A helical surface that mixes acidic side chains with hydrophobic ones poses a chemical problem: a binder has to cover the nonpolar patches while accommodating carboxylates that are costly to take out of water. Our target, the bacterial toxin Y4kP, presented just such a surface.

Its sequence was: MQLKWTDLAVTDLEKIEVHIAQENSPTVAIDVVINIIDSSHLILSEHPRAGRQGRLKNTRELVINGLPFIVIYRENIITNCIEILRVLHDAQQWPNAD

We started from this antibody Fv: VH: QVQLVQSGAEVKKPGASVKVSCKASGYTFTNDFMHWVRQAPGQGLEWMGRIYPLVGDTKYAPRLQDRVTMTRDTSTSTVYMELSSLRSEDTAVYYCARAALGSMTYWGQGTTVTVSS VL: DVVMTQSPLSLPVTLGQPASISCKSSQSLLSAKTVNALNWFQQRPGQSPRRLIYWASWLDSGVPDRFSGSGSGTDFTLKISRVEAEDVGVYYCMQNVNGLATFGQGTRLEIK

The predicted pose of the binder on its target:
Amino acid sequence: MQLKWTDLAVTDLEKIEVHIAQENSPTVAIDVVINIIDSSHLILSEHPRAGRQGRLKNTRELVINGLPFIVIYRENIITNCIEILRVLHDAQQWPNAD
Amino acid sequence: QVQLVQSGAEVKKPGASVKVSCKASGYTFTNDFMHWVRQAPGQGLEWMGRIYPLVGDTKYAPRLQDRVTMTRDTSTSTVYMELSSLRSEDTAVYYCARAALGSMTYWGQGTTVTVSS
Amino acid sequence: DVVMTQSPLSLPVTLGQPASISCKSSQSLLSAKTVNALNWFQQRPGQSPRRLIYWASWLDSGVPDRFSGSGSGTDFTLKISRVEAEDVGVYYCMQNVNGLATFGQGTRLEIK
């Protein structure tokens, strides 16, 4: 099953990269972003229901092991793909806050 | 908007050094690597190295590491590339490029360096 | 050193027809498990390079969707589904695995 990353999800990755670069380094930031992408692809392509039921209707939330990030996604059965909607820090309010 | 503005064209003799500047605006200067890439006339792109402006640490292309030095001035949001012991084959357009999401997203306008006797 | 090899080096194309450019690396560009550290750049005549694609298949903001990238490991492809006059220029692949970057030789795309 193929993953599709929405523009908002890509923007979330960009914000995460900027934040981690400020707190650590650009190298650590890239590693964190790659980990989020790898974990999402490896788990969700084989196990689309691995995430917990999401706060928003028809969504699921995958907690990234070892990192404080949550991937918000939904399965599109008609197109046979996983849509990655958002990537948020686990302390962020969702869906009503950014 | 992100903007990278480079210093003007330079003409140098073999054996001299050149120092090219790249002034950044429109983002937090210290957050991203700054890369340098050069292009000899009619040739392809050659990566020279990169600097992390917050700390000043560098990585250089092995072919150039003995002759290239990259520095920055955080107070002016400026990166510098200095190439020493110039040869005629160092004649090229030199670009700075800011990395985002793992690669060179934003590029400067280029600086022509001509090395001739 | 990771060597990047592009083919063809010269690519004449009829307007409206598809174009395909190959890029091969001397070693795997998998940066972890699924992400490839492979980028595509376009350089129009007289201009600075412009990033088109990063991580092998991720389209940069503002790049037309007629551009696409594919491949993994050592073999990568840039495709243009319908070539337009504005696509004339030189296309470069670049790897940045392990923090050292290298470019392919470039592919000159021209309208025939």

H: and L: mark the antibody's heavy and light chains, and target residues carry no prefix. Numbering runs sequentially along each chain. Each mutant was compared with the parent, meaning the best design up to that point. All structures and outcomes came from computation, with nothing measured at the bench.

## Arginine in CDR-L1

The first mutant, L:Lys33Arg, ranked far worse than the start. The lysine had rested against Leu42, with a backbone hydrogen bond to Asp38. Arginine preserved the charge, but the complex could not be modelled reliably, so the cause remained unclear.

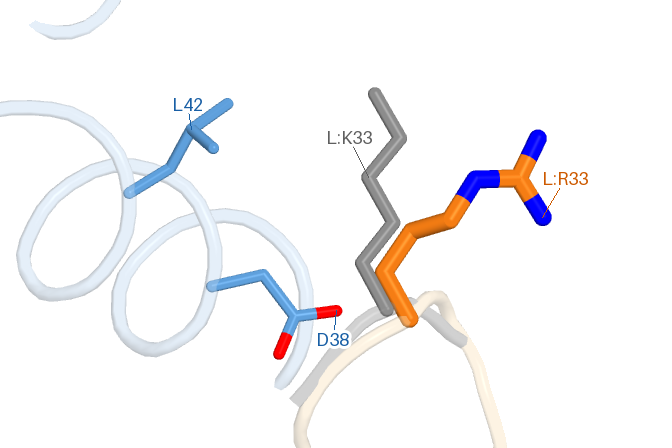
L:Lys33Arg near Asp38 and Leu42, with the old side chain in gray, the new one in orange and target residues in blue. Each close-up shows one of several predicted models, with close polar atoms joined by dashes; the text follows the consensus of the predictions, so the two can differ.

## Substitutions in both chains

H:Asn31Arg + L:Lys33Arg + L:Tyr54Leu ranked about level with the parent, which we kept. The antibody shifted on the target. H:Arg31 added a hydrogen bond to its Gln22 contact and reached Val18, L:Arg33 left Asp38 and Leu42 for a salt bridge with Asp31, and framework position L:54 lost a faint touch on Val10. New heavy-chain contacts with Leu13 and Glu14 may have offset the loss of L:Thr34's hold on Asp38 and Leu42.

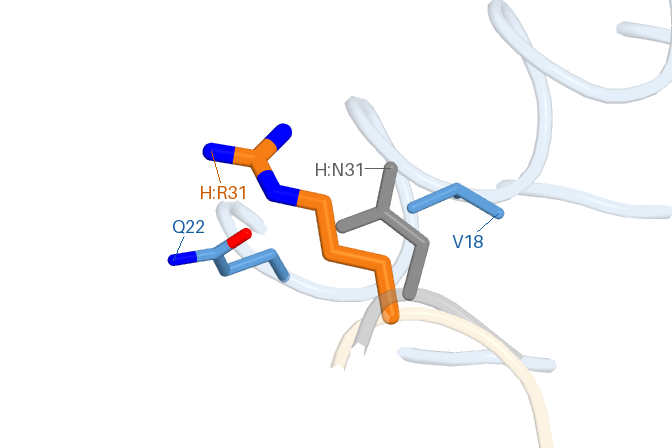
H:Asn31Arg beside Val18 and Gln22, with the old binder laid onto the new pose.

## Glycine in CDR-L1

L:Lys33Gly was predicted to weaken binding. Glycine offered no side chain to Leu42 and may have loosened the loop near Asp38, though there was no trustworthy pose to confirm either idea.

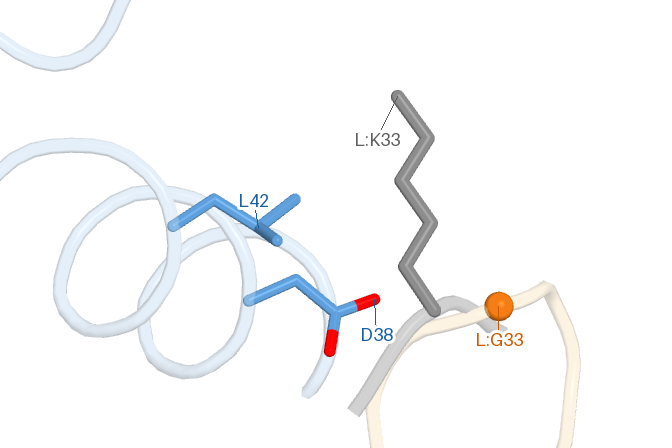
L:Lys33Gly laid onto the parent's pose, near Asp38 and Leu42.

## Tyrosine in CDR-H1

H:Asp32Tyr brought a large predicted gain and became the parent. The aspartate had held a negative charge close to Glu17, whereas tyrosine lay against Val18. Nearby, H:Arg98 formed a salt bridge with Glu14, and H:Leu101 reached Leu13. A single substitution thus probably both relieved repulsion and covered nonpolar surface.

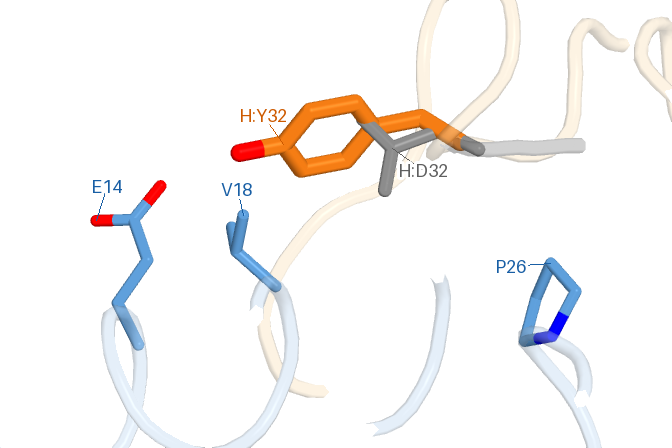
H:Asp32Tyr with Glu14, Val18 and Pro26.

## A glycine and a pair of arginines

With H:Asn31Gly + L:Tyr54Arg + L:Trp58Arg, the modelled interface deteriorated sharply, and no dependable pose emerged. In the parent, H:Asn31 met Gln22 and L:Tyr54 grazed Val10, while L:Trp58 in CDR-L2 covered Trp5, Val10, Leu13 and Ile37. Putting charge on that hydrophobic patch was a plausible cause, but the substitutions were not separated.

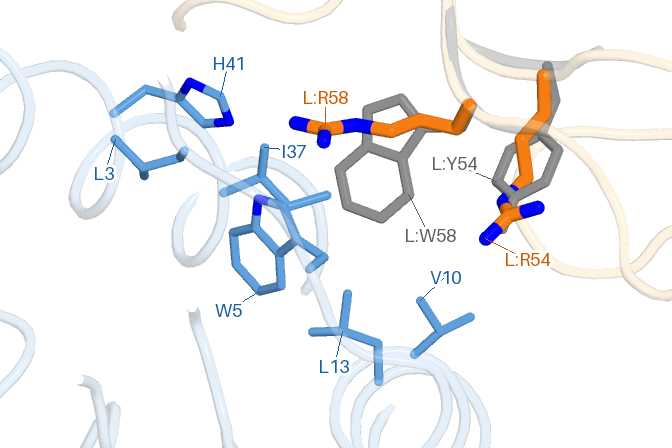
L:Trp58Arg + L:Tyr54Arg laid onto the parent's pose, near Trp5, Val10, Leu13 and Ile37.

## Exchanging aromatic residues

H:Phe33His + H:Tyr52Leu + L:Trp58Met ranked far worse. Both heavy-chain rings had leaned on Pro26, and the tryptophan had spanned the patch around Trp5. Methionine, though nonpolar, may have been too slender to replace it. With the pose uncertain and the changes made together, no one substitution could be blamed.

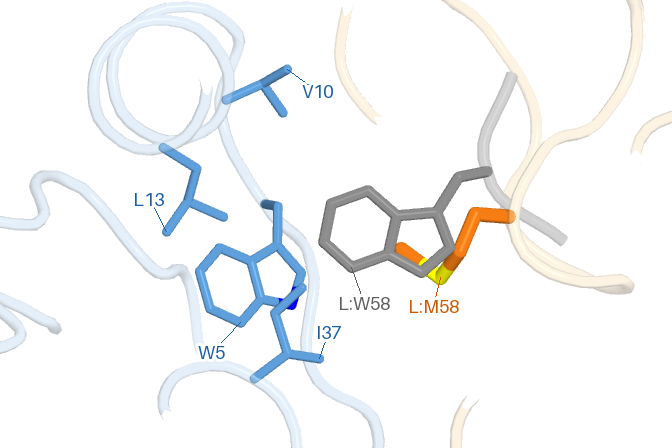
L:Trp58Met among Trp5, Val10, Leu13 and Ile37.

## Changes in CDR-H3 and CDR-L1

The modelled interaction got stronger with H:Ala100Arg + L:Ser31Arg + L:Ala32Gly, and all three were carried forward. The original residues had only skimmed the target. Now H:Arg100 made a salt bridge with Glu14, while L:Arg31 lay along Ile30 and Ile34 and paired with Asp31. L:Gly32 stayed peripheral.

Elsewhere, H:Tyr32 gained a hydrogen bond to Glu14, while backbone bonds from H:Leu101 to Glu17 and from L:Val35 to Asp38 disappeared. Long, positive side chains seemed suited to acids flanked by nonpolar surface, though the credit belonged to the set.

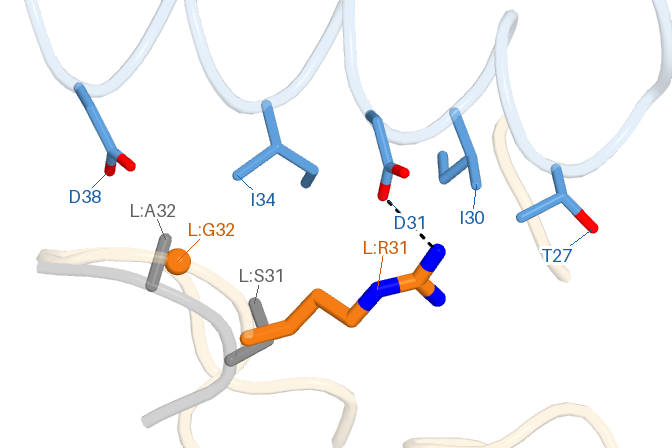
L:Ser31Arg + L:Ala32Gly with Ile30, Asp31, Ile34 and Asp38.

## Lysine in CDR-H3

H:Leu101Lys produced a large predicted loss. Lysine gained a salt bridge with Glu14 and a backbone hydrogen bond to Glu17, but gave up leucine's contact with Leu13. Hydrogen bonds from H:Tyr32 to Glu14 and from H:Asn31 to Gln22 went too. Glu14 already had arginine partners, so another charge probably could not repay the lost packing.

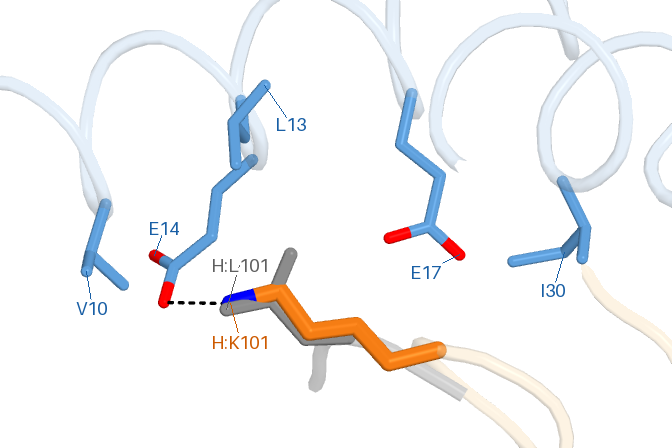
H:Leu101Lys beside Leu13, Glu14 and Glu17.

## Proline in CDR-L1

L:Thr34Pro made the modelled interaction much weaker. Threonine had hydrogen-bonded to Asp38 through both backbone and side chain, and had touched His41 and Leu42. Proline, with neither an amide hydrogen nor a hydroxyl, merely rested on Asp38. Neighbouring L:Lys33 also lost its bond to Asp38 and its Leu42 contact, suggesting that threonine had supported this stretch of loop.

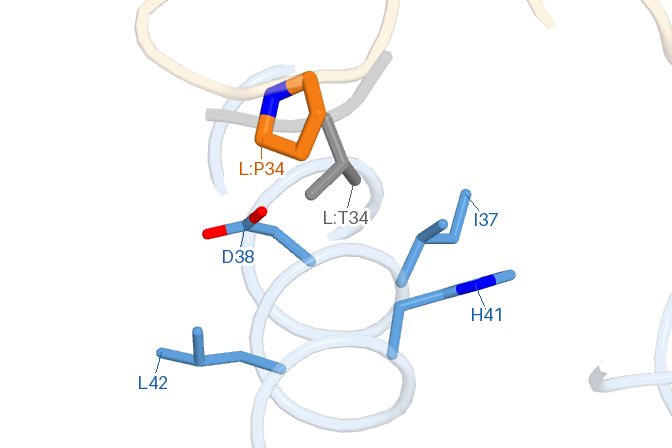
L:Thr34Pro with Ile37, Asp38, His41 and Leu42.

## Valine in CDR-H1

H:Phe33Val improved the modelled interface and became the parent. Valine still met Pro26, while H:Tyr52 gained hydrogen bonds to the backbone of Ala21 and Gln22, and H:Leu101 regained its backbone bond to Glu17. The smaller side chain may have let its neighbours settle closer.

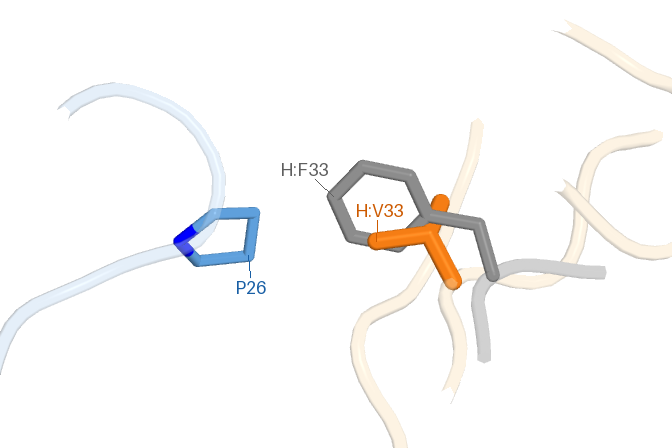
H:Phe33Val next to Pro26.

## Tyrosine in CDR-L2

L:Trp55Tyr left the ranking essentially unchanged and was not kept. The smaller ring held on to Ile37 but lost Val33. A backbone bond from L:Val35 to Asp38 returned as the one from H:Leu101 to Glu17 vanished, so the changes may have balanced.

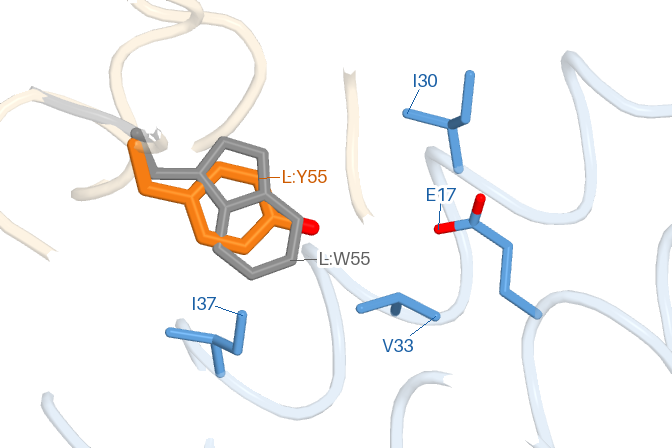
L:Trp55Tyr near Ile30, Val33 and Ile37.

## Asparagine in CDR-L1

L:Lys33Asn gave neither a predicted gain nor a loss, so lysine stayed. Asparagine preserved the backbone bond to Asp38 and the Leu42 contact, adding a side-chain hydrogen bond to Asp38, while L:Arg31 slipped off Ile30. Positive charge at L:33 appeared dispensable in this parent.

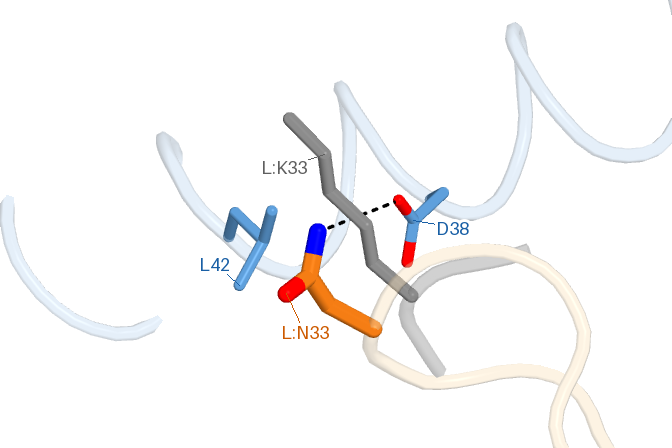
L:Lys33Asn with Asp38 and Leu42.

## Changes in CDR-H2 and CDR-L1

H:Tyr52Arg + H:Leu54Phe + L:Arg31Lys ranked worse than the parent. H:Arg52 still met Pro26 but lacked tyrosine's bonds to the target backbone. H:Phe54 only brushed Gln22, where leucine had packed, and L:Lys31 retained Ile34 without Ile30 or the Asp31 salt bridge. Any of these losses could have contributed.

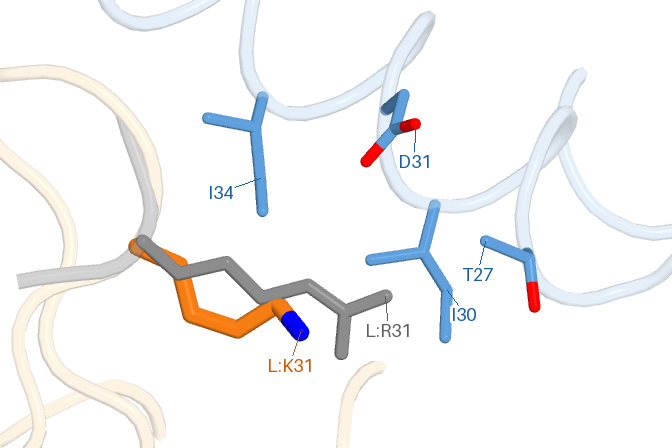
L:Arg31Lys near Thr27, Ile30, Asp31 and Ile34.

## Serine in CDR-H3

With H:Gly102Ser, predicted binding held steady, and we retained glycine. Both residues made only glancing contact with Glu17 and Ile30, so the added hydroxyl apparently had little to do.

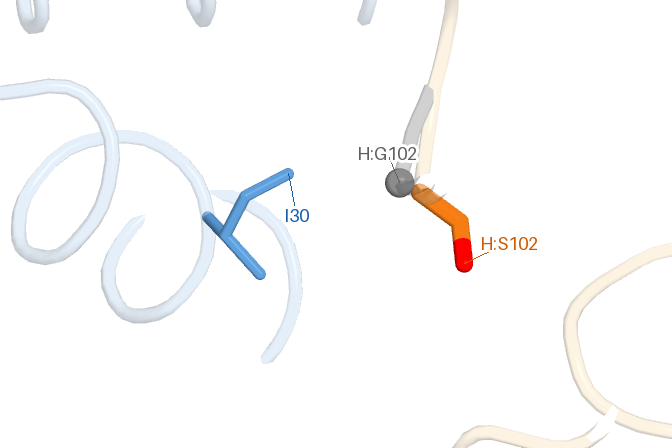
H:Gly102Ser beside Ile30.

## Threonine in CDR-H3

H:Arg100Thr ranked alongside the parent and was set aside. Threonine stayed against Glu14 without forming a salt bridge. That ion pair therefore seemed to add little here, perhaps because H:Arg98 and H:Tyr32 also engaged the glutamate.

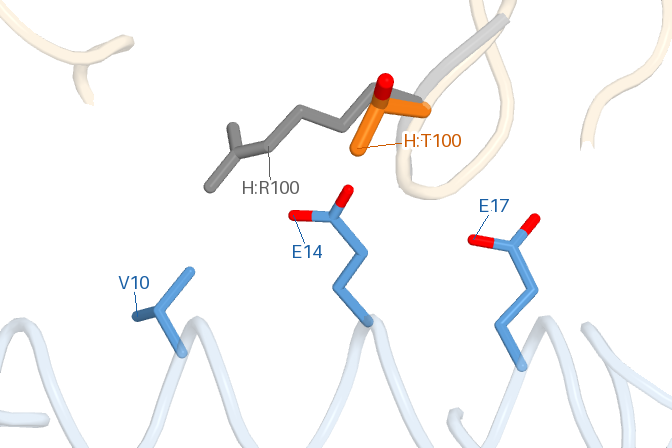
H:Arg100Thr with Val10, Glu14 and Glu17.

## Lysine in CDR-L1

On its own, L:Arg31Lys made no appreciable difference to the ranking, and arginine remained. Lysine lost Ile30 but this time kept both Ile34 and the Asp31 salt bridge. The earlier predicted loss with H:Tyr52Arg + H:Leu54Phe + L:Arg31Lys thus probably depended on one or both heavy-chain substitutions.

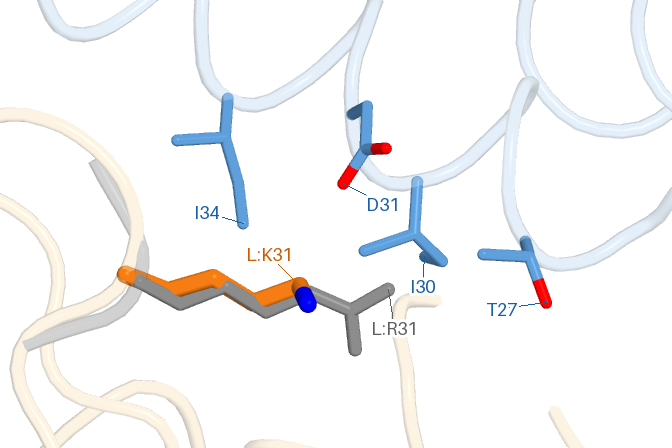
L:Arg31Lys with Ile30, Asp31 and Ile34.

## Tyrosine in CDR-L1

The modelled interaction was about as strong with L:Lys33Tyr, which was not adopted. Like lysine, tyrosine lay against Asp38 and Leu42 and made the backbone bond to Asp38. Those shared contacts seemed to matter more than side-chain identity, although this did not explain arginine's poor showing in the starting design.

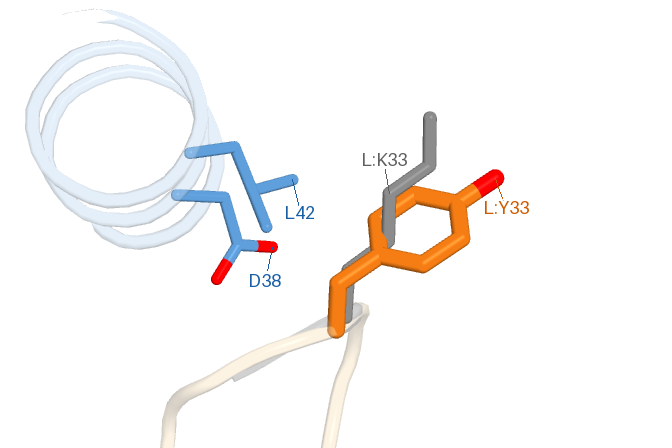
L:Lys33Tyr beside Asp38 and Leu42.

## Exchanging basic residues in CDR-H3

H:Arg98Lys ranked about the same, leaving the parent in place. Arginine's salt bridge with Glu14 disappeared, and lysine found no lasting contact. As at H:100, the glutamate's other partners may have sufficed.

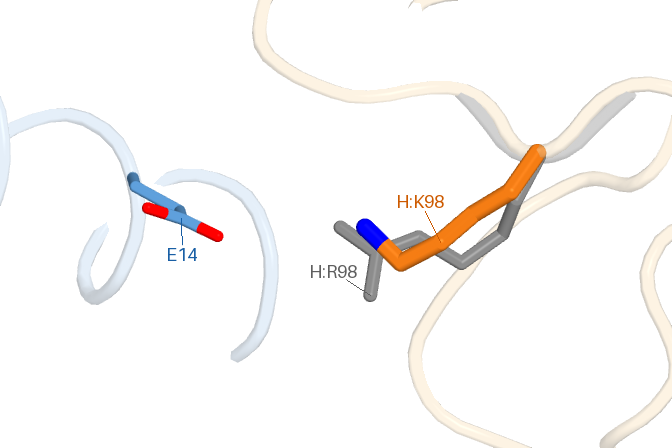
H:Arg98Lys near Glu14.

## What the predictions favored

The best design, which ranked far better than the start, carried H:Asp32Tyr + H:Phe33Val + H:Ala100Arg + L:Ser31Arg + L:Ala32Gly.

Its sequence was: VH: QVQLVQSGAEVKKPGASVKVSCKASGYTFTNYVMHWVRQAPGQGLEWMGRIYPLVGDTKYAPRLQDRVTMTRDTSTSTVYMELSSLRSEDTAVYYCARARLGSMTYWGQGTTVTVSS VL: DVVMTQSPLSLPVTLGQPASISCKSSQSLLRGKTVNALNWFQQRPGQSPRRLIYWASWLDSGVPDRFSGSGSGTDFTLKISRVEAEDVGVYYCMQNVNGLATFGQGTRLEIK

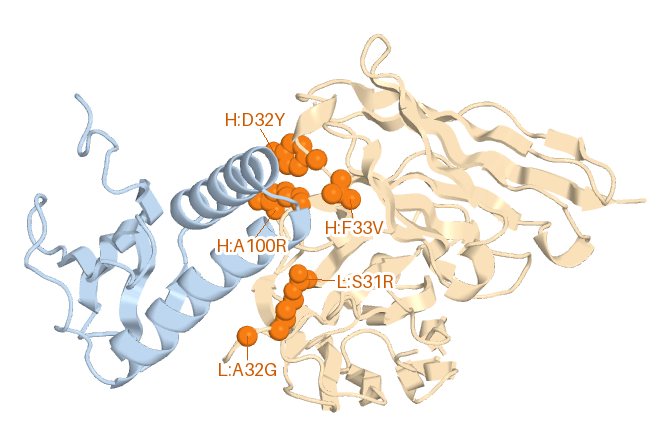
The final complex, with the target in pale blue, the binder in pale orange and side chains that differ from the start as orange spheres.

So what did this target want? In the heavy chain, the predictions favored tyrosine over an acid at H:32, covering Val18, and hydrophobic leucine at H:101 against Leu13. They preferred a compact valine at H:33 on Pro26, alongside H:Tyr52 bonding to the target backbone. In the light chain, they favored the hydrogen-bond donors of L:Thr34 facing Asp38. L:Val35 and an aromatic ring at L:55 covered Ile37, and L:Trp58 spanned the broad hydrophobic patch, although L:Val35 was never varied, and L:Trp58 and H:Tyr52 changed only in combinations.

Either arginine or lysine at L:31 suited Asp31, and either arginine facing Glu14 could be replaced singly. At L:33, lysine, asparagine and tyrosine served about equally, whereas glycine or arginine alone ranked worse in the starting design. The clearest things to avoid, by these predictions, were negative charge beside Glu17, proline in place of the donors to Asp38, and trading the packing on Leu13 for another salt bridge.